# Side-chain substitutions in a minibinder for a cellobiose PTS IIA component

The starting design is an 83-residue helical minibinder that lays its first and fourth helices against a helical surface of its target, the IIA component of a bacterial cellobiose PTS family porter.

Target sequence: MKKEDLQLAAFEIILNSGNARTLVHEAFNAMRDKNNQLAKQKLQEANDELLKAHQAQTDLLQEYANGTEIEMEIIMVHAQDHLMTTMTLREVAIEMLTLYQKVNEKGISS

Starting design: SSESIAAIQSALAAFATQVDLDEAEALAREVEEEFKDDPEAQEIVRDVLAKVEELREQGLSDGEILKRVRQHILDLFKEALAQ

Computed backbone of the complex, before any changes:
Amino acid sequence: MKKEDLQLAAFEIILNSGNARTLVHEAFNAMRDKNNQLAKQKLQEANDELLKAHQAQTDLLQEYANGTEIEMEIIMVHAQDHLMTTMTLREVAIEMLTLYQKVNEKGISS
Amino acid sequence: SSESIAAIQSALAAFATQVDLDEAEALAREVEEEFKDDPEAQEIVRDVLAKVEELREQGLSDGEILKRVRQHILDLFKEALAQ
């Protein structure tokens, strides 16, 4: 695999992960504003961006499995870290949405 | 050039790791200073920062600006690879 192709794959992972992270942040903002419907929508949009990043990662793994030599680049390490931490952040945000819903149902507010 | 590629990579890192547009711009200005001896690389970073201001004048939200700027940087990278 050409070095440039690996760099492009890393950039796509970073781009889509960044878009997802922004959307997760917007979901937290919506939760604070008691707009749970918007928060859920933003978390779904974040998932769509993460699926794009995951597809780029899957394509790279498929090239490796097909016997393509892949020389690891620092940018790809960064891209994987960005993707994984963003996926985790979205999982936390989903749990946080559930918590906000339960708090609102019991009339507990801050 | 390899410096132009490095500038594009650094700009993407600034705008992809930050959810705050002002912080992303601040990091991008640091990248511009890092390339002070390479006018071509500096111009790439200036183009990215100019895109932010263009989108602000259109009244777009920070989130939408970040999304479009990230795509713009990826497009610049693709153009650099085609050369």

On binder helix 1, I8, Q9 and L12 gather around target F11, while L12 and A16 meet target I14. On helix 4, binder K67, R70, L74, F77, K78 and L81 run along the target from T22 back to E4.

All structures and effects here come from modelling, and none has been checked in the laboratory. Each step makes one substitution in the baseline, the best design so far, and is compared with it.

## Step 1: L81Q

Problem: What happens when binder L81, late in helix 4, becomes glutamine?

Solution: The predicted effect is neutral, so leucine stays. Leucine rests against target E4; glutamine also hydrogen-bonds to the E4 backbone and reaches target L8. Other contacts shift, with binder K67 gaining a salt bridge to target E49 and helix 1 losing touch with target I14. Gains and losses may cancel.

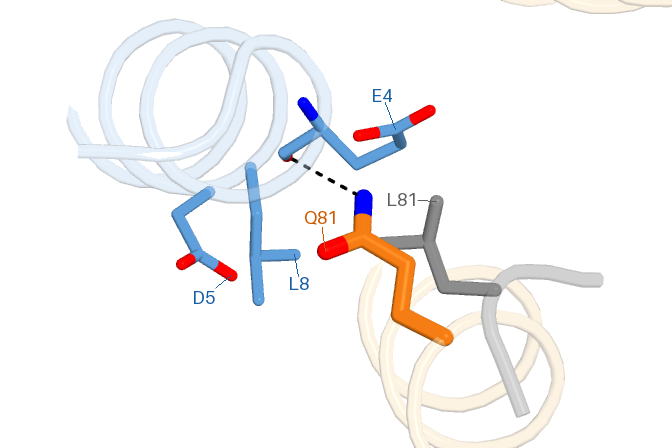
L81Q beside target E4, D5 and L8, with the old side chain gray, the new one orange and target residues blue. These views use one predicted model apiece and draw its polar contacts as dashes; the discussion ignores those that don't recur across predictions.

## Step 2: L74F

Problem: How does the design respond to phenylalanine in place of binder L74, on helix 4?

Solution: The baseline stands, as the predicted effect is negligible. The ring keeps leucine's contacts with target F11, E12 and L15 and adds target L8. This largely nonpolar patch seems to accept extra bulk without rewarding it.

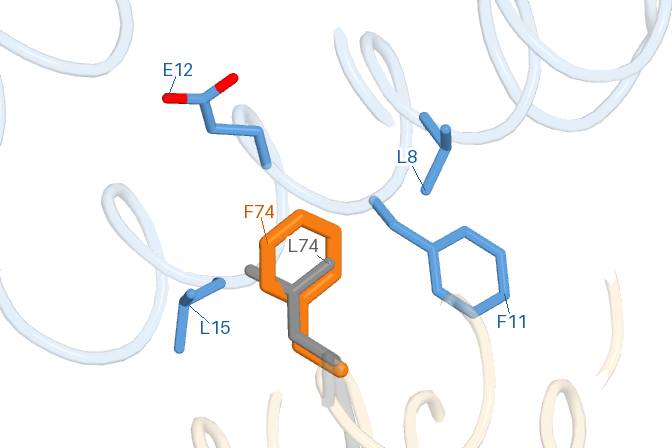
L74F with target L8, F11, E12 and L15.

## Step 3: F77Y

Problem: F77Y adds a hydroxyl to a ring on binder helix 4. What follows?

Solution: Its predicted effect is neutral, and phenylalanine remains. Both rings lie against target Q7, L8 and F11, and tyrosine adds a hydrogen bond to Q7. That bond may only repay the cost of taking both polar groups away from water.

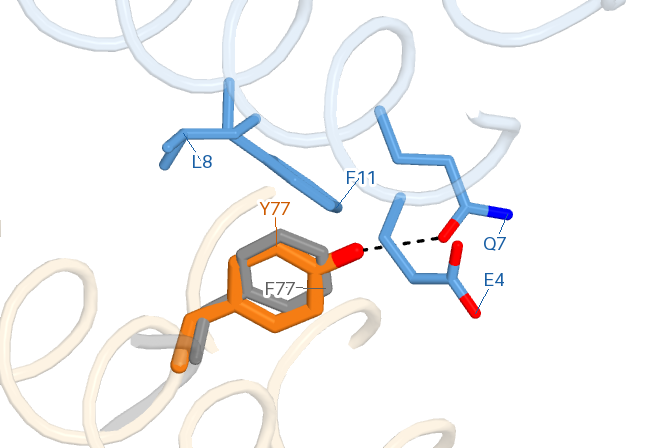
F77Y with target E4, Q7, L8 and F11.

## Step 4: R70H

Problem: What does histidine do in place of binder R70, on helix 4?

Solution: The predicted effect is strongly negative, so arginine is kept. Arginine lies along target L15, G18 and N19, hydrogen-bonding to N19, T22 and the G18 backbone. With histidine, the binder cannot be placed reliably. Its short ring probably cannot span those partners.

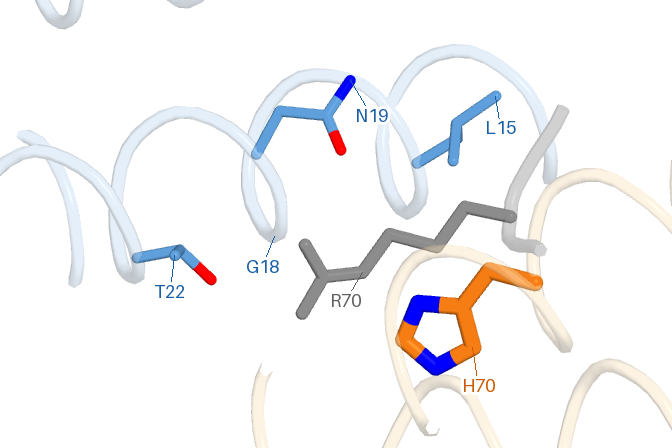
R70H with target L15, G18, N19 and T22.

## Step 5: R70E

Problem: What if R70E reverses the charge at this binder position?

Solution: A large negative effect is predicted, and the substitution is dropped. No dependable binding arrangement emerges. Glutamate's carboxylate accepts hydrogen bonds, so it presumably cannot replace arginine as a donor to the backbone of target G18.

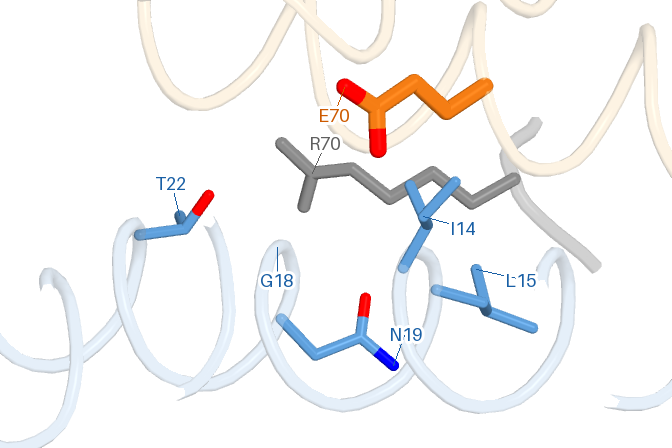
R70E with target I14, L15, G18, N19 and T22.

## Step 6: R70K

Problem: How does R70K, which keeps the binder's positive charge, fare?

Solution: Here the predicted effect is sharply negative; arginine stays. The complex again becomes uncertain, so charge alone is insufficient. Lysine ends in a single amino group, whereas arginine's broad, flat guanidinium donates in several directions, which likely suits target G18, N19 and T22.

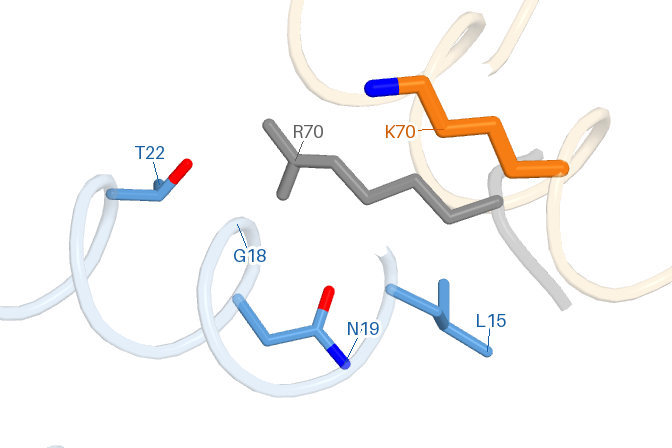
R70K with target L15, G18, N19 and T22.

## Step 7: L12M

Problem: What comes of exchanging binder L12, on helix 1, for methionine?

Solution: The exchange is predicted to be neutral and is not adopted. Methionine touches target F11 and I14 just as leucine does, suggesting that either a flexible or a branched nonpolar chain fits here.

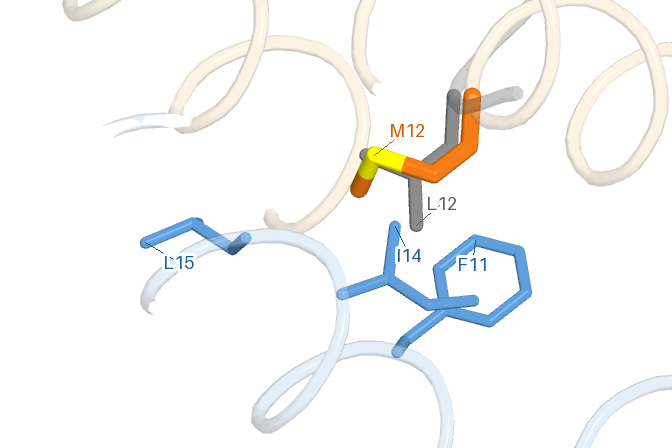
L12M with target F11, I14 and L15.

## Step 8: Q9R

Problem: Binder Q9, on helix 1, becomes arginine. What is the effect?

Solution: Essentially none is predicted, so glutamine remains. Either side chain leans on target F11. The added charge finds no steady acidic partner, which may explain why it brings no benefit.

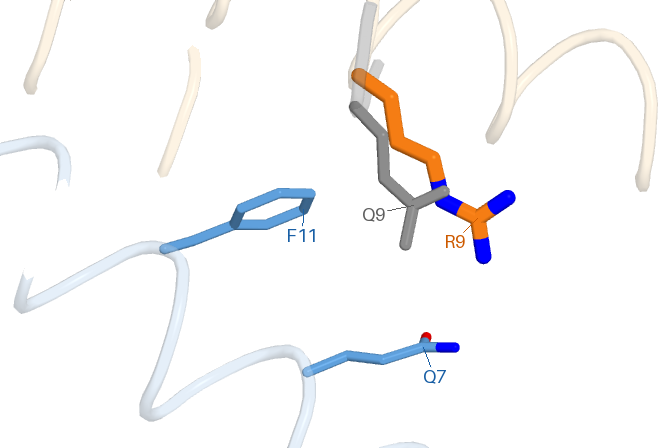
Q9R with target Q7 and F11.

## Step 9: I65V

Problem: What happens when binder I65, on helix 4, is shortened to valine?

Solution: With a neutral predicted effect, the baseline is unchanged. Neither residue has a lasting contact with the target, and the binder apparently tolerates a side chain one carbon smaller.

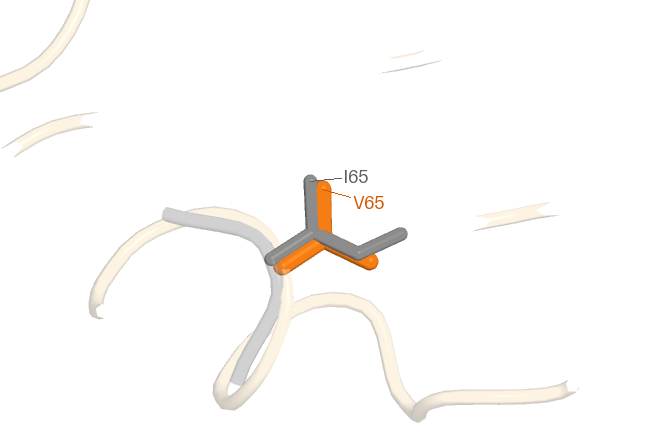
I65V, with no target residue close enough to draw.

## Step 10: L81N

Problem: How does a short amide, asparagine, perform in place of binder L81?

Solution: The predicted effect is neutral, and leucine is retained. Asparagine trades packing against target E4 for a hydrogen bond to its backbone. Meanwhile binder L12 loses target F11 and I14, while binder A13 and T17 pick up target F11 and H82, respectively. As with glutamine, the contacts rearrange without evident benefit.

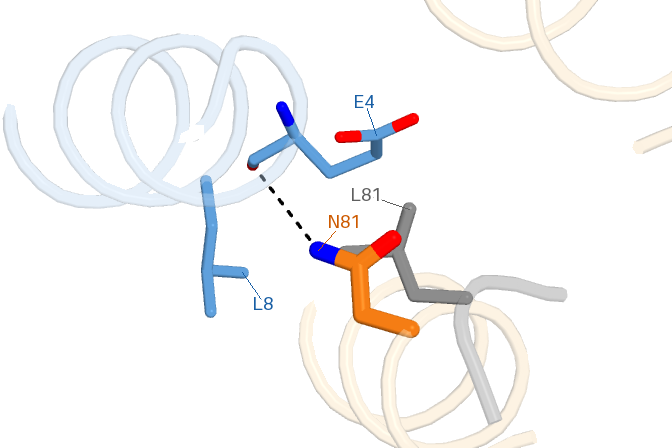
L81N with target E4 and L8.

## Step 11: R70L

Problem: What does a purely nonpolar leucine do in place of binder R70?

Solution: Its predicted effect is strongly negative, and it is discarded. The binder has no convincing position on the target. Leucine could in principle pack against target L15, but its side chain forms no hydrogen bonds. All the replacements tried point to a need for arginine's combination of reach and donor geometry.

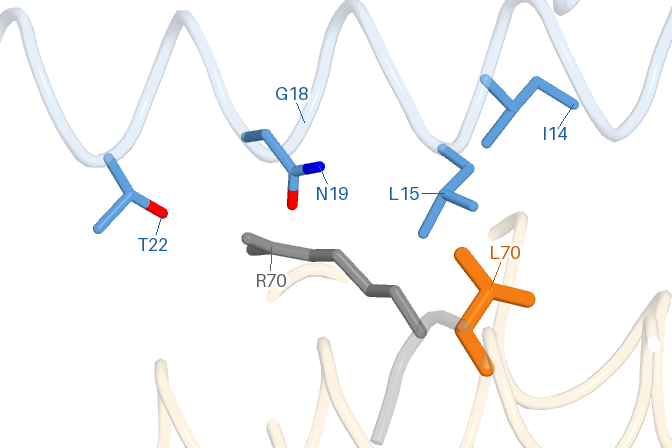
R70L with target I14, L15, G18, N19 and T22.

## Step 12: V52A

Problem: What follows from trimming binder V52, on helix 3, to alanine?

Solution: Valine stays, because the predicted effect is negligible. Neither side chain engages the target consistently, and the interface contacts are unaltered.

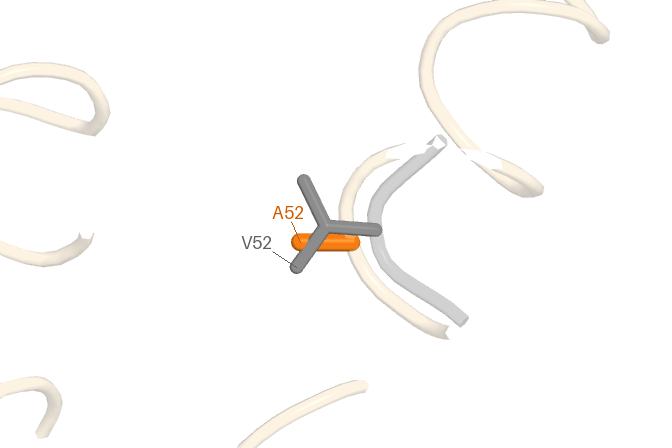
V52A, with no target residue near enough to show.

## Step 13: A13D

Problem: A13D puts an acidic side chain on binder helix 1. How does the design respond?

Solution: The predicted effect is positive, and A13D joins the baseline. Alanine has no steady target contact, whereas aspartate hydrogen-bonds to target H78 and H82 and rests against H78. Histidine rings can donate hydrogen bonds to a carboxylate and, if protonated, attract its charge. These new bonds appear to outweigh the loss of the hydrogen bond between the backbone of binder A16 and target H82.

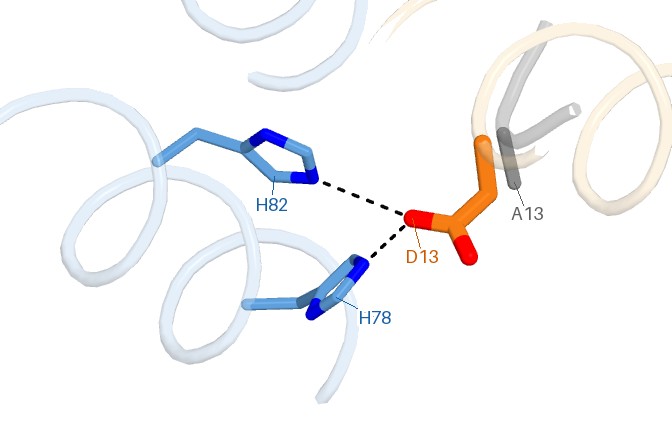
A13D with target H78 and H82.

## Step 14: V19Y

Problem: What happens when binder V19, in the loop after helix 1, becomes tyrosine?

Solution: Against the new baseline the predicted effect is neutral, so valine remains. Valine touches target R21 and H25, tyrosine only H25. Contact between the rings may compensate for losing R21.

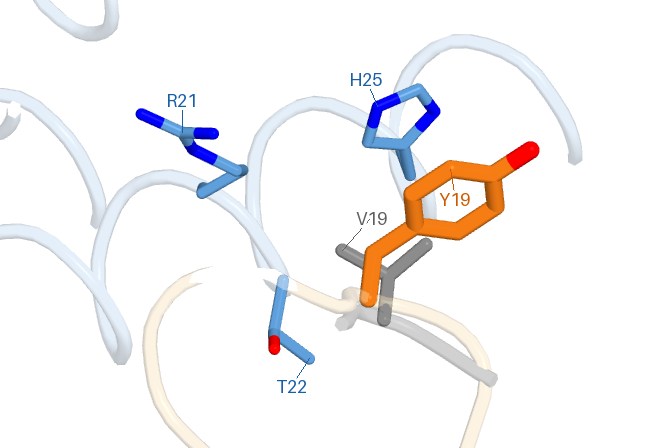
V19Y with target R21, T22 and H25.

## Step 15: L12P

Problem: How does proline fare in place of binder L12?

Solution: The effect is predicted to be strongly negative, and leucine is kept. Where leucine meets target F11 and I14, proline yields no trustworthy complex. It lacks the backbone hydrogen needed for helical hydrogen bonding, so it probably distorts helix 1, right beside binder D13.

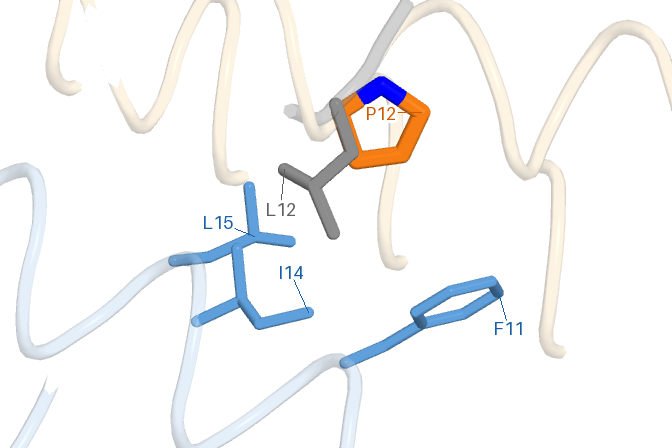
L12P with target F11, I14 and L15.

## Step 16: L12G

Problem: What if L12G removes this binder side chain altogether?

Solution: The predicted effect is neutral, leaving the baseline as it is. Leucine's packing gives way to glancing contact with target F11 and L15, while binder I73 now meets F11 and may compensate. Since the side chain is dispensable, proline's harm more likely comes from its backbone.

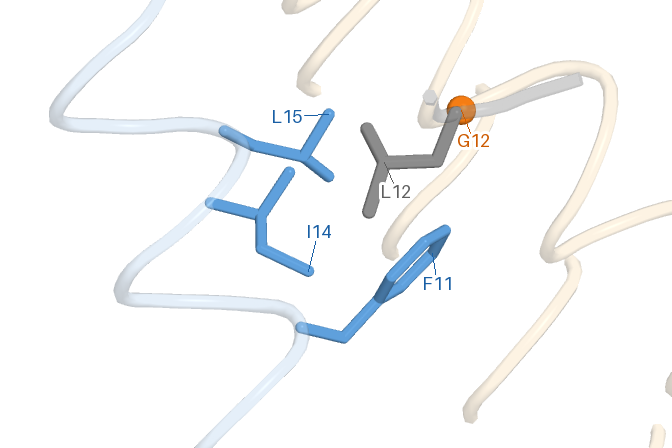
L12G with target F11, I14 and L15.

## Step 17: I8L

Problem: Binder I8, on helix 1, becomes its isomer leucine. What results?

Solution: A positive effect is predicted, and I8L is carried forward with A13D. Both isomers sit against target F11, and binder Q71 gains a contact with target L15. Leucine branches farther from the backbone and generally suits helices better, so it may seat the binder more comfortably. The contacts alone do not establish the cause.

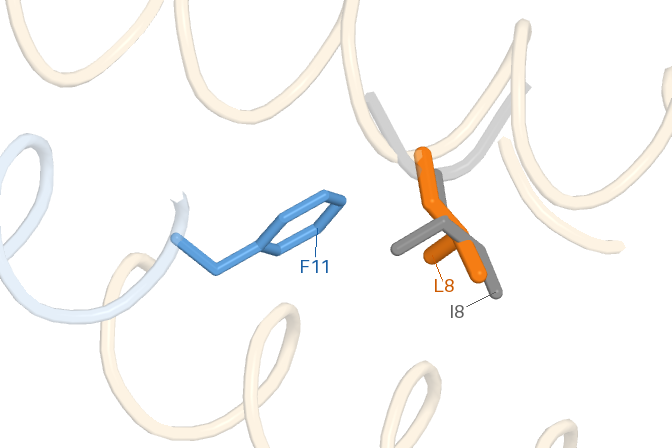
I8L with target F11.

## Step 18: Q42A

Problem: What does alanine do in place of binder Q42, on helix 3?

Solution: It has no appreciable predicted effect and is not kept. Neither residue stays in contact with the target, so removing the amide presumably costs the interface nothing.

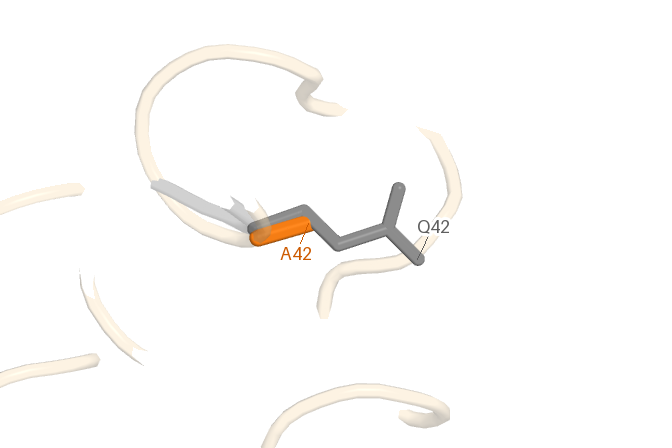
Q42A, with no target residue within drawing range.

## Step 19: L27G

Problem: How does the design respond when binder L27, on helix 2, becomes glycine?

Solution: The predicted effect is neutral, and leucine stays. Neither makes a persistent target contact. Glycine often destabilizes helices, but no such cost shows in this comparison.

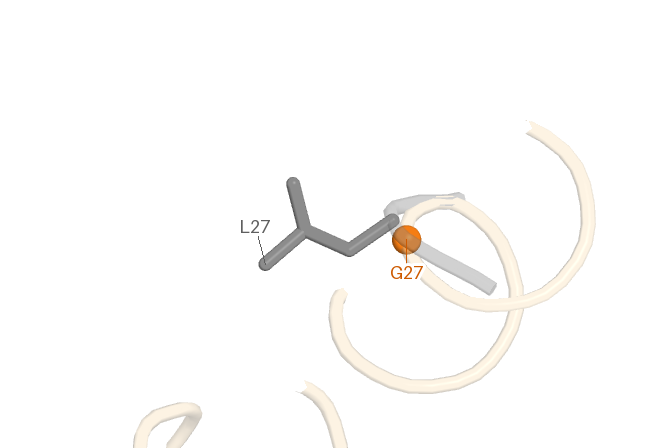
L27G, with no target residue close enough to include.

## The resulting design

The best design carries A13D and I8L. Together their predicted effect relative to the start is strongly positive, and the interface is modelled with confidence.

Final sequence: SSESIAALQSALDAFATQVDLDEAEALAREVEEEFKDDPEAQEIVRDVLAKVEELREQGLSDGEILKRVRQHILDLFKEALAQ

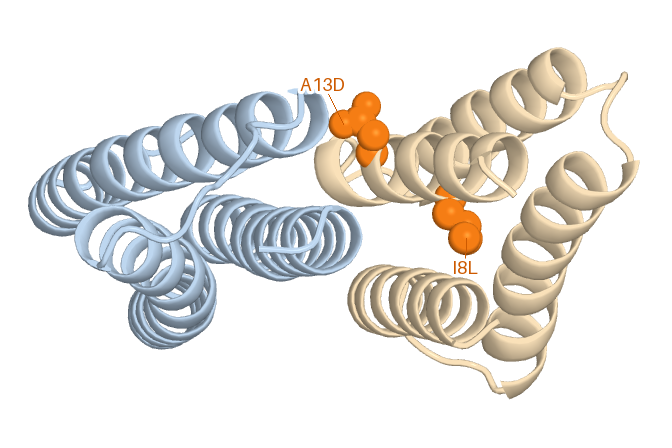
The whole final complex, with the target pale blue, the binder pale orange and the side chains changed by I8L and A13D as orange spheres.

## What this target wants from a binder

The predictions favor a nonpolar patch supported by specific polar anchors. Binder position 70 calls for arginine, which bonds to target N19, T22 and the G18 backbone. At binder position 13, aspartate is preferred to alanine, probably because it engages target H78 and H82.

The nonpolar patch centers on target F11, with target L8, I14 and L15 nearby. The predictions prefer leucine to isoleucine at binder position 8, and accept leucine or phenylalanine at 74 and phenylalanine or tyrosine at 77. Binder position 12 tolerates leucine, methionine and even glycine.

Extra contacts do not guarantee better predicted binding: new hydrogen bonds from binder positions 77 and 81 bring no gain. Nor do the substitutions tried away from the interface. Above all, the predictions argue against proline at binder position 12 and against replacing binder R70, even with lysine.